# Side-chain swaps in a minibinder against a bacterial Nudix hydrolase

The target was a bacterial Nudix hydrolase domain-containing protein, from a family known for cleaving nucleoside diphosphate derivatives. Its binding site consisted mainly of strands and their adjoining loops, and the binder was a largely helical minibinder of 94 residues.

Target sequence: MKDLTLEIAEGKLNIRVAAWIEYEDQILVSTFPDGSISLVGGRLKFSETTLEGVQREVLEETGEDFNSPVLFAIVENFFYDPIVDKHFHEFLYIYKGQIQTKASYVDDSSAAQVISWMPKSEIKLLKPDVLSDLALRSSDHVVHLVNLESR

Starting binder sequence: DDDDRRRRRRREVADLRRELHPRLDNREFAKIMKFVYESALERLRNPKTAEEKAVKEAEEVHKEYGVDIELILELLKAMEKMLEDDDDYRYYRR

A model of the two together, with the target as the first chain:
Amino acid sequence: MKDLTLEIAEGKLNIRVAAWIEYEDQILVSTFPDGSISLVGGRLKFSETTLEGVQREVLEETGEDFNSPVLFAIVENFFYDPIVDKHFHEFLYIYKGQIQTKASYVDDSSAAQVISWMPKSEIKLLKPDVLSDLALRSSDHVVHLVNLESR
Amino acid sequence: DDDDRRRRRRREVADLRRELHPRLDNREFAKIMKFVYESALERLRNPKTAEEKAVKEAEEVHKEYGVDIELILELLKAMEKMLEDDDDYRYYRR
Repeated sequence: MKDLTLEIAEGKLNIRVAAWIEYEDQILVSTFPDGSISLVGGRLKFSETTLEGVQREVLEETGEDFNSPVLFAIVENFFYDPIVDKHFHEFLYIYKGQIQTKASYVDDSSAAQVISWMPKSEIKLLKPDVLSDLALRSSDHVVHLVNLESR
Repeated sequence: DDDDRRRRRRREVADLRRELHPRLDNREFAKIMKFVYESALERLRNPKTAEEKAVKEAEEVHKEYGVDIELILELLKAMEKMLEDDDDYRYYRR
């Protein structure tokens, strides 16, 4: 299965899915080798729905089923990565749901990321920065956010 | 094989990060990892000065955050190995 991503002369188009998972006053995060902190998730694959994609990513990264998922937010994410010298145009679909146990599973076969629980009081550490706006939002309506770092 | 080597290099970085993280709050940890990552990439592009620069970088992290120089040197070395042959992390895309 291939990631649903396109590269053109102007930059790179991504579609990503992520899971907003809370337990007590903590949120489940993935920390990457470059120091970034994000929600658990990844790129959407060709021929899967965003719901299928987020369920796959949560299972792969935590070893747990993603329970009662609902679409919580859609983020239009515009940024420039100077390391690869590309502008990114990304659509990020965020589902809110739960896992049954505290995750200690790390997919050691494919990633250097570290999955951990982060206090919600530190929500401003999440990337992209606009995700901190979701900390006090209910899931009654899909939240639409735009992160305009660079175009 | 190459997949096993790549998997082992990723695990080495992850293990060192798990050792480092409890010594720091999340903001300090994120800053140090960004510094280590960018330093490792620079060394891959400019290898002639890599060893001398790595020691200086580890001394700077120790001075600012109190983290053991040896742990930072291990992390820099492991990061460089991982980034050398691993395009997913050498050119990470969110």

All structures and outcomes here were computed, and none was measured in an experiment. Each design was made from, and compared with, the best so far, called the incumbent.

## 1. Binder positions 10 and 94

The first design changed arginine 10 to tryptophan and arginine 94 to glutamine. Arg10, in helix 1, hydrogen-bonded to the backbone of target Ser110 and lay against Ser110, Ala111 and Ala112. The terminal Arg94 touched target Phe79 and made backbone hydrogen bonds to Asn14 and Arg16.

Carrying both swaps, the binder was predicted to attach far less firmly. No reliable pose emerged, and neither swap could be blamed individually.

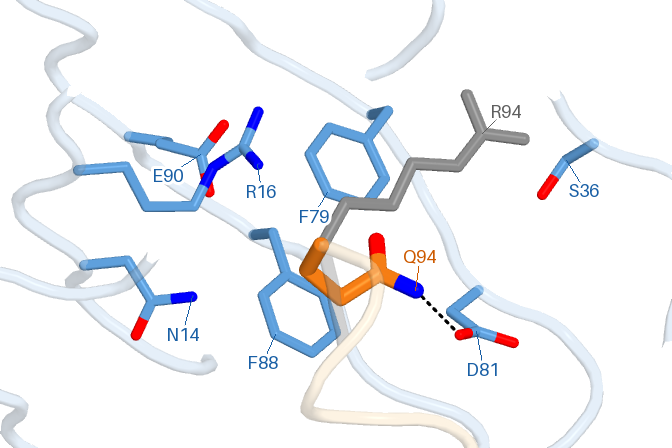
Arginine 94 to glutamine near target Asn14, Arg16 and Phe79, with the old side chain gray, the new one orange and target residues blue. Each close-up shows one of several predicted models, with close polar atoms joined by dashes; the text follows the consensus of the predictions, so the two can differ.

## 2. Binder positions 14 and 29

The binder was altered by swapping alanine 14 to valine in helix 1 and phenylalanine 29 to tyrosine in helix 2. The old residues only grazed target Val114 and Thr31, respectively.

Its predicted grip was thereby greatly tightened, and this design became the incumbent. Val14 rested on target Ala112 and Tyr29 on Thr31, while binder Tyr92 gained a backbone hydrogen bond to target Asp81. Slightly larger side chains probably filled slack at the interface, although their separate contributions were unknown.

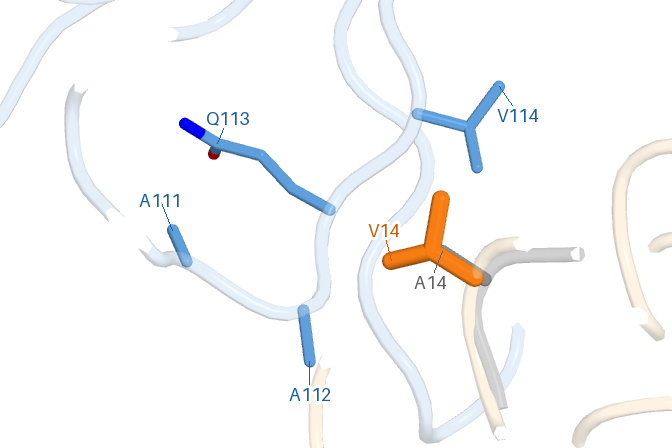
Alanine 14 to valine beside target Ala112 and Val114.

## 3. Binder position 10

The next swap was arginine 10 to phenylalanine. In the incumbent, Arg10 hydrogen-bonded to the backbone of target Ser110 and touched Ala111 and Ala112.

The variant seemed, in the model, to bind far less strongly than the incumbent, and it could not be placed with confidence. A phenyl ring cannot donate a hydrogen bond, which this target loop may have required.

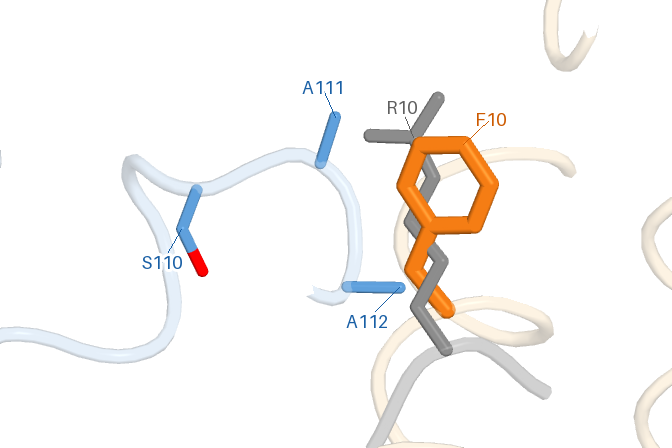
Arginine 10 to phenylalanine near target Ser110, Ala111 and Ala112.

## 4. Binder position 17

Consider arginine 17 to lysine, in helix 1. Arg17 hydrogen-bonded to the backbones of target Thr31, Phe32 and Ala112 and leaned on Val114.

The swap sharply worsened predicted binding and left the pose uncertain. Positive charge alone was evidently insufficient. Lysine may have brought a charge among nonpolar side chains without arginine's spread of hydrogen bonds to compensate.

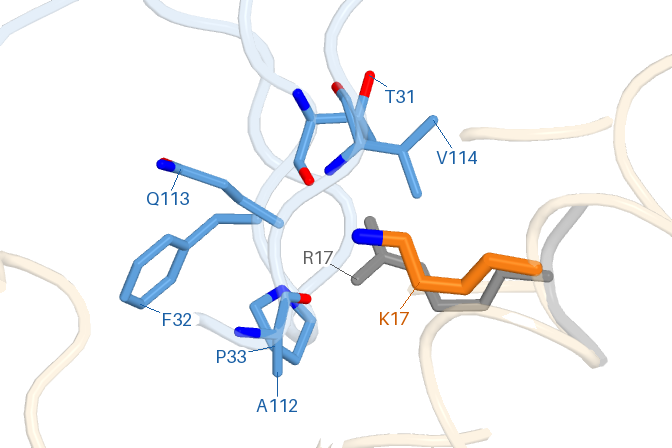
Arginine 17 to lysine among target Thr31, Phe32, Ala112 and Val114.

## 5. Binder positions 34 and 82

This design combined lysine 34 to proline with methionine 82 to alanine. Lys34, in helix 2, brushed target Asp34 and Gly35, whereas Met82, in helix 4, packed against Pro33 and Ala112.

Placed in the incumbent, the pair appeared highly unfavorable to predicted binding. The pose shifted, with binder Pro34 touching target Asp34 and Ala82 making no lasting contact. Helix strain from proline, the loss of methionine's packing, or both could have been responsible.

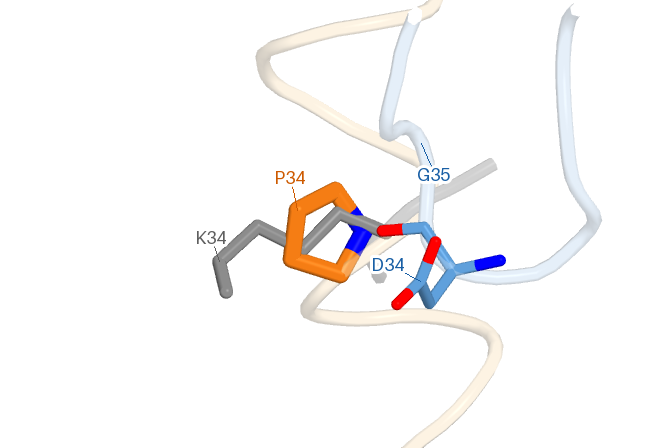
Lysine 34 to proline beside target Asp34 and Gly35.

## 6. Binder position 90

The swap was arginine 90 to tyrosine, in the binder's tail, where Arg90 made only glancing contact with target Ile83 and Val84.

With tyrosine, the binder was expected to attach less firmly. The ring settled on target Ile83, but binder Arg7, Arg10 and Tyr89 lost contacts with target Ser110, Ala111 and Ala112, respectively. Those losses may have outweighed the local gain.

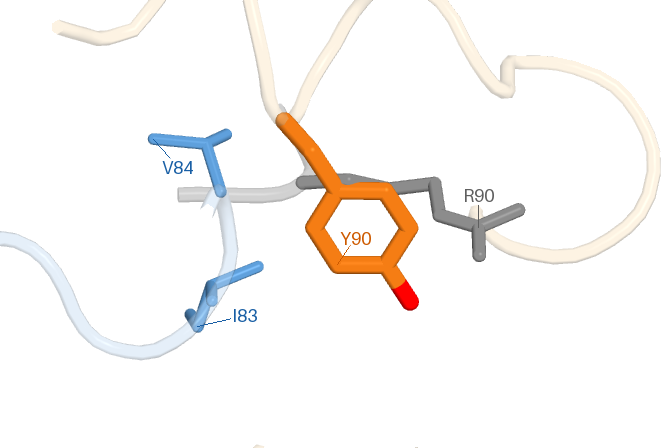
Arginine 90 to tyrosine near target Ile83 and Val84.

## 7. Binder position 7

Helix 1 was altered by swapping arginine 7 to threonine. Arg7 lay against target Ser110.

The computed grip loosened greatly. Thr7 made no persistent contact, and binder Leu41 and Tyr92 lost contacts around target Asp81 to Ile83. Threonine is short and suits helices poorly, but the local change did not readily explain these distant losses.

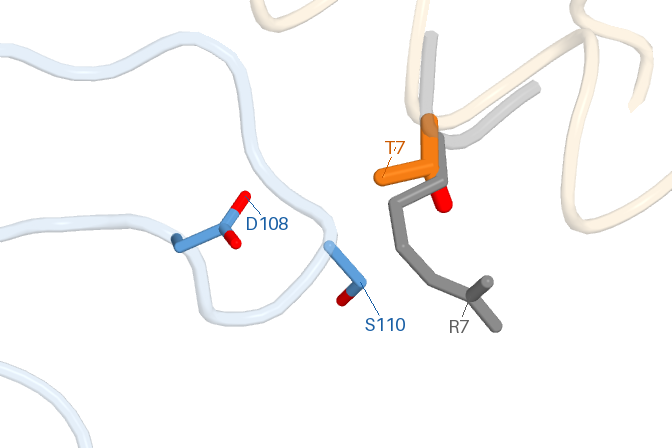
Arginine 7 to threonine near target Asp108 and Ser110.

## 8. Binder positions 14 and 34

This design paired valine 14 to leucine with lysine 34 to methionine. Val14 sat on target Ala112, and Lys34 skimmed Asp34 and Gly35.

The variant's modelled binding was much weaker than the incumbent's, with no dependable pose. Leucine may have crowded a space that fitted valine, although the second swap could also have mattered.

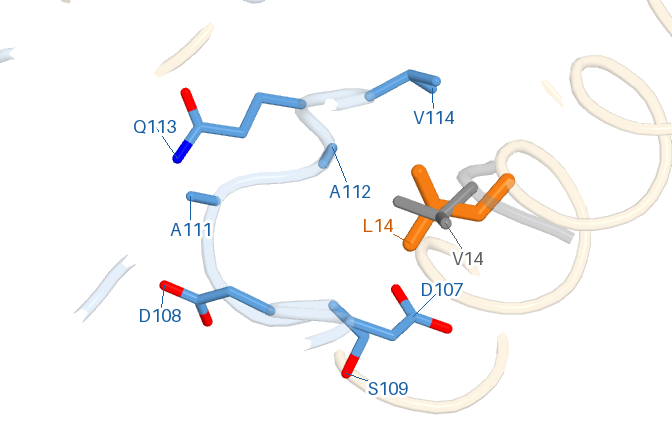
Valine 14 to leucine beside target Ala111, Ala112 and Val114.

## 9. Binder positions 45 and 94

Next came arginine 45 to tyrosine with arginine 94 to methionine. Arg45, in helix 2, had no consistent target contact, while Arg94 rested on target Phe79.

Together they worsened predicted binding severely, and the binder found no settled placement. Both swaps removed positive charge facing an acidic protein, a possible cause that the contacts could not confirm.

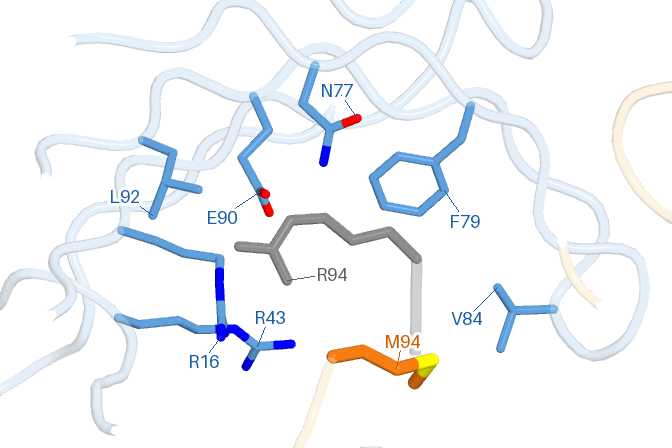
Arginine 94 to methionine near target Arg16, Phe79 and Glu90.

## 10. Binder positions 26 and 91

The swaps were asparagine 26 to phenylalanine and tyrosine 91 to aspartate. Asn26, in helix 2, hydrogen-bonded to target Glu122. Tyr91, in the tail, lightly touched target Phe32, Asp34, Asp81 and Ile83.

In the incumbent, the combination appeared strongly unfavorable to computed binding. The pose moved, with Phe26 contacting target Val29, Ile37, Trp117, Met118 and Pro119, and Asp91 just reaching Val84. The added packing apparently could not offset a lost hydrogen bond, a new negative charge near target aspartates, or both.

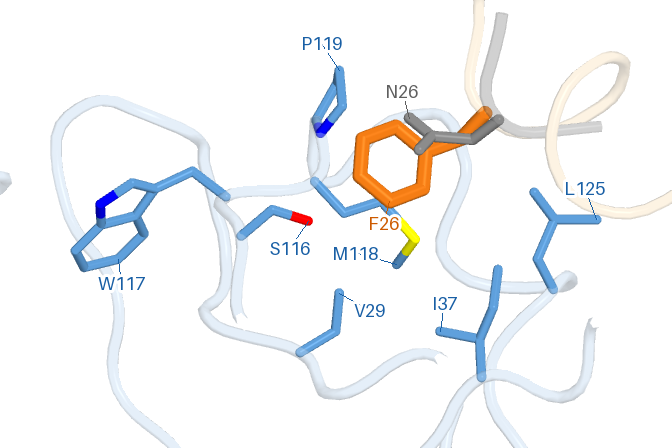
Asparagine 26 to phenylalanine among target Val29, Ile37, Met118 and Pro119.

## 11. Binder positions 33 and 41

Helix 2 received methionine 33 to histidine and leucine 41 to valine. Met33 covered target Pro33 and Gly35, and Leu41 met Ile83.

Carrying these, the binder was predicted to attach much less firmly, and its pose was unresolved. A polar ring and a shorter side chain could each have weakened a nonpolar contact.

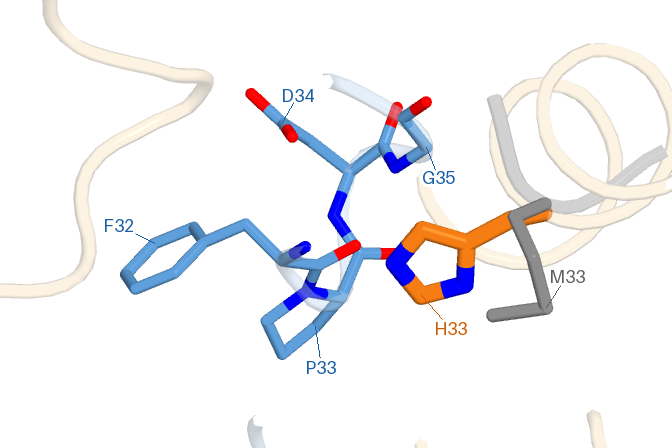
Methionine 33 to histidine beside target Pro33 and Gly35.

## 12. Binder positions 34 and 79

The binder was altered by swapping lysine 34 to glutamine and methionine 79 to glutamate. Lys34 grazed target Asp34 and Gly35, and Met79, in helix 4, pressed on Pro33.

Its modelled grip slackened greatly. Gln34 kept the light contacts, but Glu79 had no stable partner, and the shifted pose brought binder Asp25 near the like-charged target Glu122. A carboxylate was probably a poor cover for proline's nonpolar ring, though that swap was not tested alone.

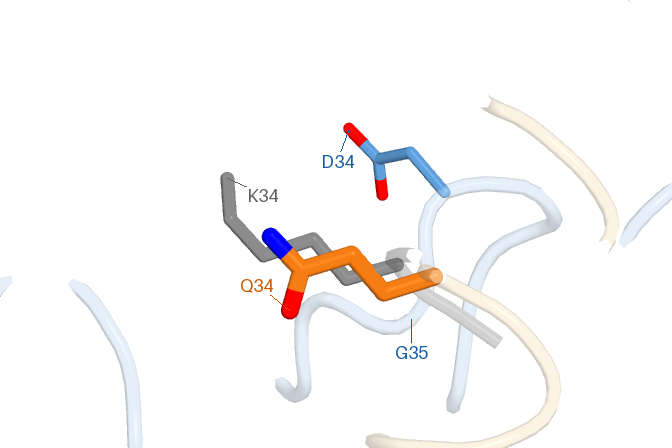
Lysine 34 to glutamine beside target Asp34 and Gly35.

## 13. Binder position 26

The single swap was asparagine 26 to leucine, at the residue that hydrogen-bonded to target Glu122.

This variant seemed to bind far less strongly in the prediction, which gave no trustworthy pose. Leucine resembles asparagine in size but lacks its amide, so this result and design 10 suggested a need for the polar contact.

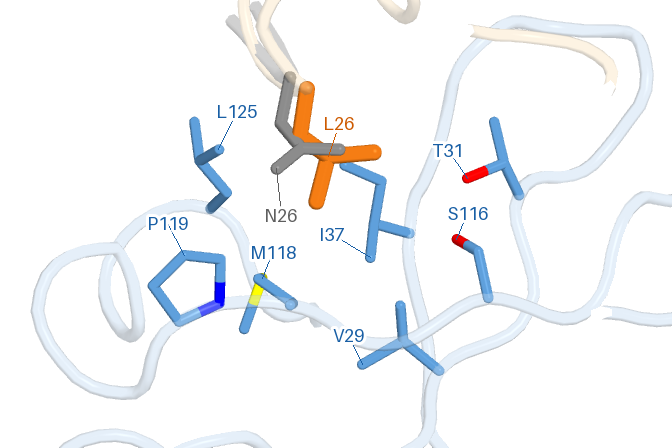
Asparagine 26 to leucine near target Ile37, Met118 and Leu125.

## 14. Binder position 10

Consider arginine 10 to methionine. Arg10 lay along target Ala111 and Ala112 and hydrogen-bonded to the Ser110 backbone.

Predicted binding fell steeply, and no convincing pose was found. A flexible nonpolar chain served no better than the aromatic rings, which pointed to arginine's charged, hydrogen-bonding tip as the missing feature.

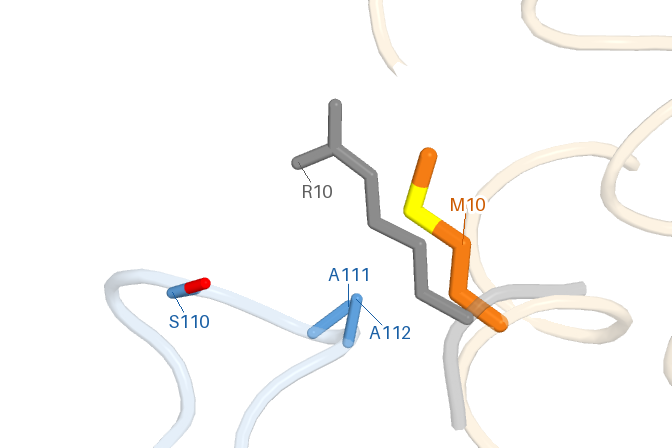
Arginine 10 to methionine near target Ser110, Ala111 and Ala112.

## 15. Binder positions 34 and 37

This design joined lysine 34 to glutamate with tyrosine 37 to isoleucine, both in helix 2. Lys34 bordered target Asp34 and Gly35, while Tyr37 spanned Pro33, Asp34 and Ile83.

The pair appeared very unfavorable to modelled binding and yielded no reliable placement. Glutamate may have repelled target Asp34, and isoleucine may have been too short to bridge the two target loops.

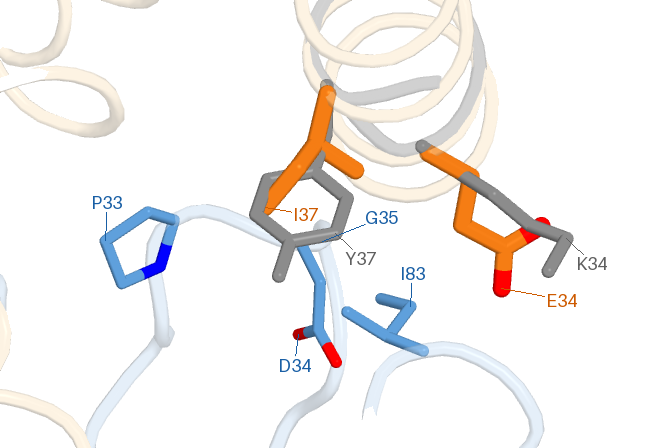
Tyrosine 37 to isoleucine and lysine 34 to glutamate near target Pro33, Asp34 and Ile83.

## 16. Binder position 91

The swap was tyrosine 91 to arginine. Tyr91 made faint contacts with target Phe32, Asp34, Asp81 and Ile83.

Carrying arginine, the binder was predicted to attach less firmly. Arg91 found no regular partner, and although binder Arg93 gained a salt bridge to target Asp34, Met33 and Met82 lost some packing. Since design 10 also replaced it with a charged residue, the ring may have helped position the tail.

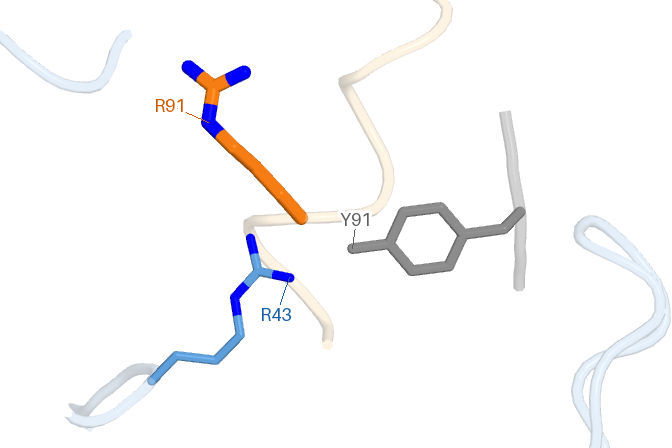
Tyrosine 91 to arginine, shown with target Arg43.

## 17. Binder position 33

The binder was altered by swapping methionine 33 to glutamine. Met33 lay over target Pro33 and Gly35.

Its predicted grip was thereby much loosened. Gln33 retained target Gly35 but lost Pro33, and binder Leu41 parted from target Ile83. Like histidine, glutamine was probably too polar for this patch.

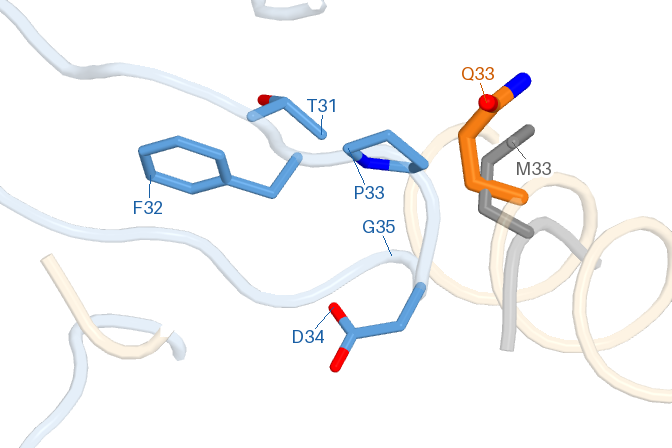
Methionine 33 to glutamine beside target Pro33 and Gly35.

## 18. Binder position 17

The swap was arginine 17 to methionine. Arg17 touched target Val114 and hydrogen-bonded to the backbones of Thr31, Phe32 and Ala112.

The variant seemed, by computation, to bind far more strongly, and it became the incumbent. Met17 nestled against target Phe32, Pro33 and Val114. Binder Val13 now reached target Pro33, and Arg10 gained another hydrogen bond to Ser110. Read alongside lysine, this suggested a nonpolar pocket that tolerated arginine through its hydrogen bonds but preferred an uncharged occupant.

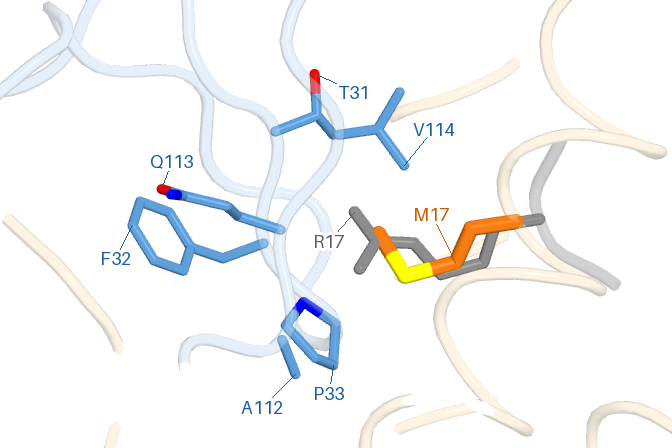
Arginine 17 to methionine among target Phe32, Pro33 and Val114.

## The final design and the target's preferences

Design 18 was the best overall, with a confidently modelled interface and far stronger predicted binding than the start. It carried alanine 14 to valine, arginine 17 to methionine and phenylalanine 29 to tyrosine.

Final binder sequence: DDDDRRRRRRREVVDLMRELHPRLDNREYAKIMKFVYESALERLRNPKTAEEKAVKEAEEVHKEYGVDIELILELLKAMEKMLEDDDDYRYYRR

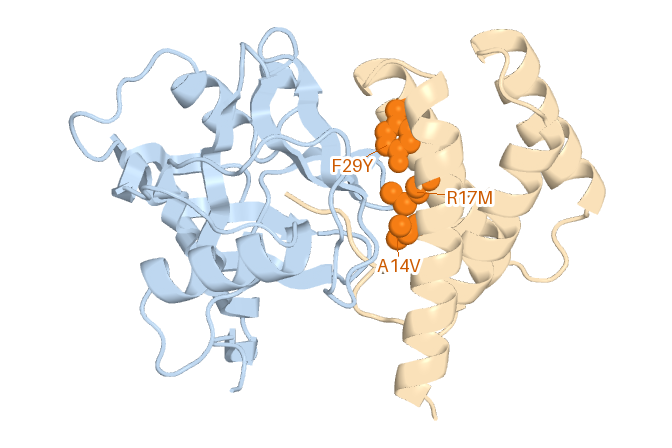
The final complex, with the target pale blue, the binder pale orange and side chains that differ from the start as orange spheres.

The predictions favored a nonpolar center around target Phe32, Pro33 and Val114. Binder Met17 filled it, while Val13, Met33, Tyr37, Met79, Met82 and Tyr89 surrounded target Pro33. Binder Val14 on target Ala112 and Tyr29 on Thr31 were favored as a pair, and binder Tyr37 and Leu41 covered target Ile83.

At the edges, the predictions favored hydrogen-bond donors: arginine at binder position 10 for target Ser110, and asparagine at 26 for target Glu122. They also favored keeping binder Arg7, Arg90 and Tyr91, despite their modest contacts. Binder Arg94 ended in a salt bridge with target Glu149, but neither it nor Lys34 was swapped alone, so their requirements remained uncertain.

The changes to avoid, by these predictions, were nonpolar replacements at binder positions 10 and 26, lysine at 17, and polar residues at 33. Paired swaps cautioned more tentatively against shrinking or charging the other side chains around target Pro33.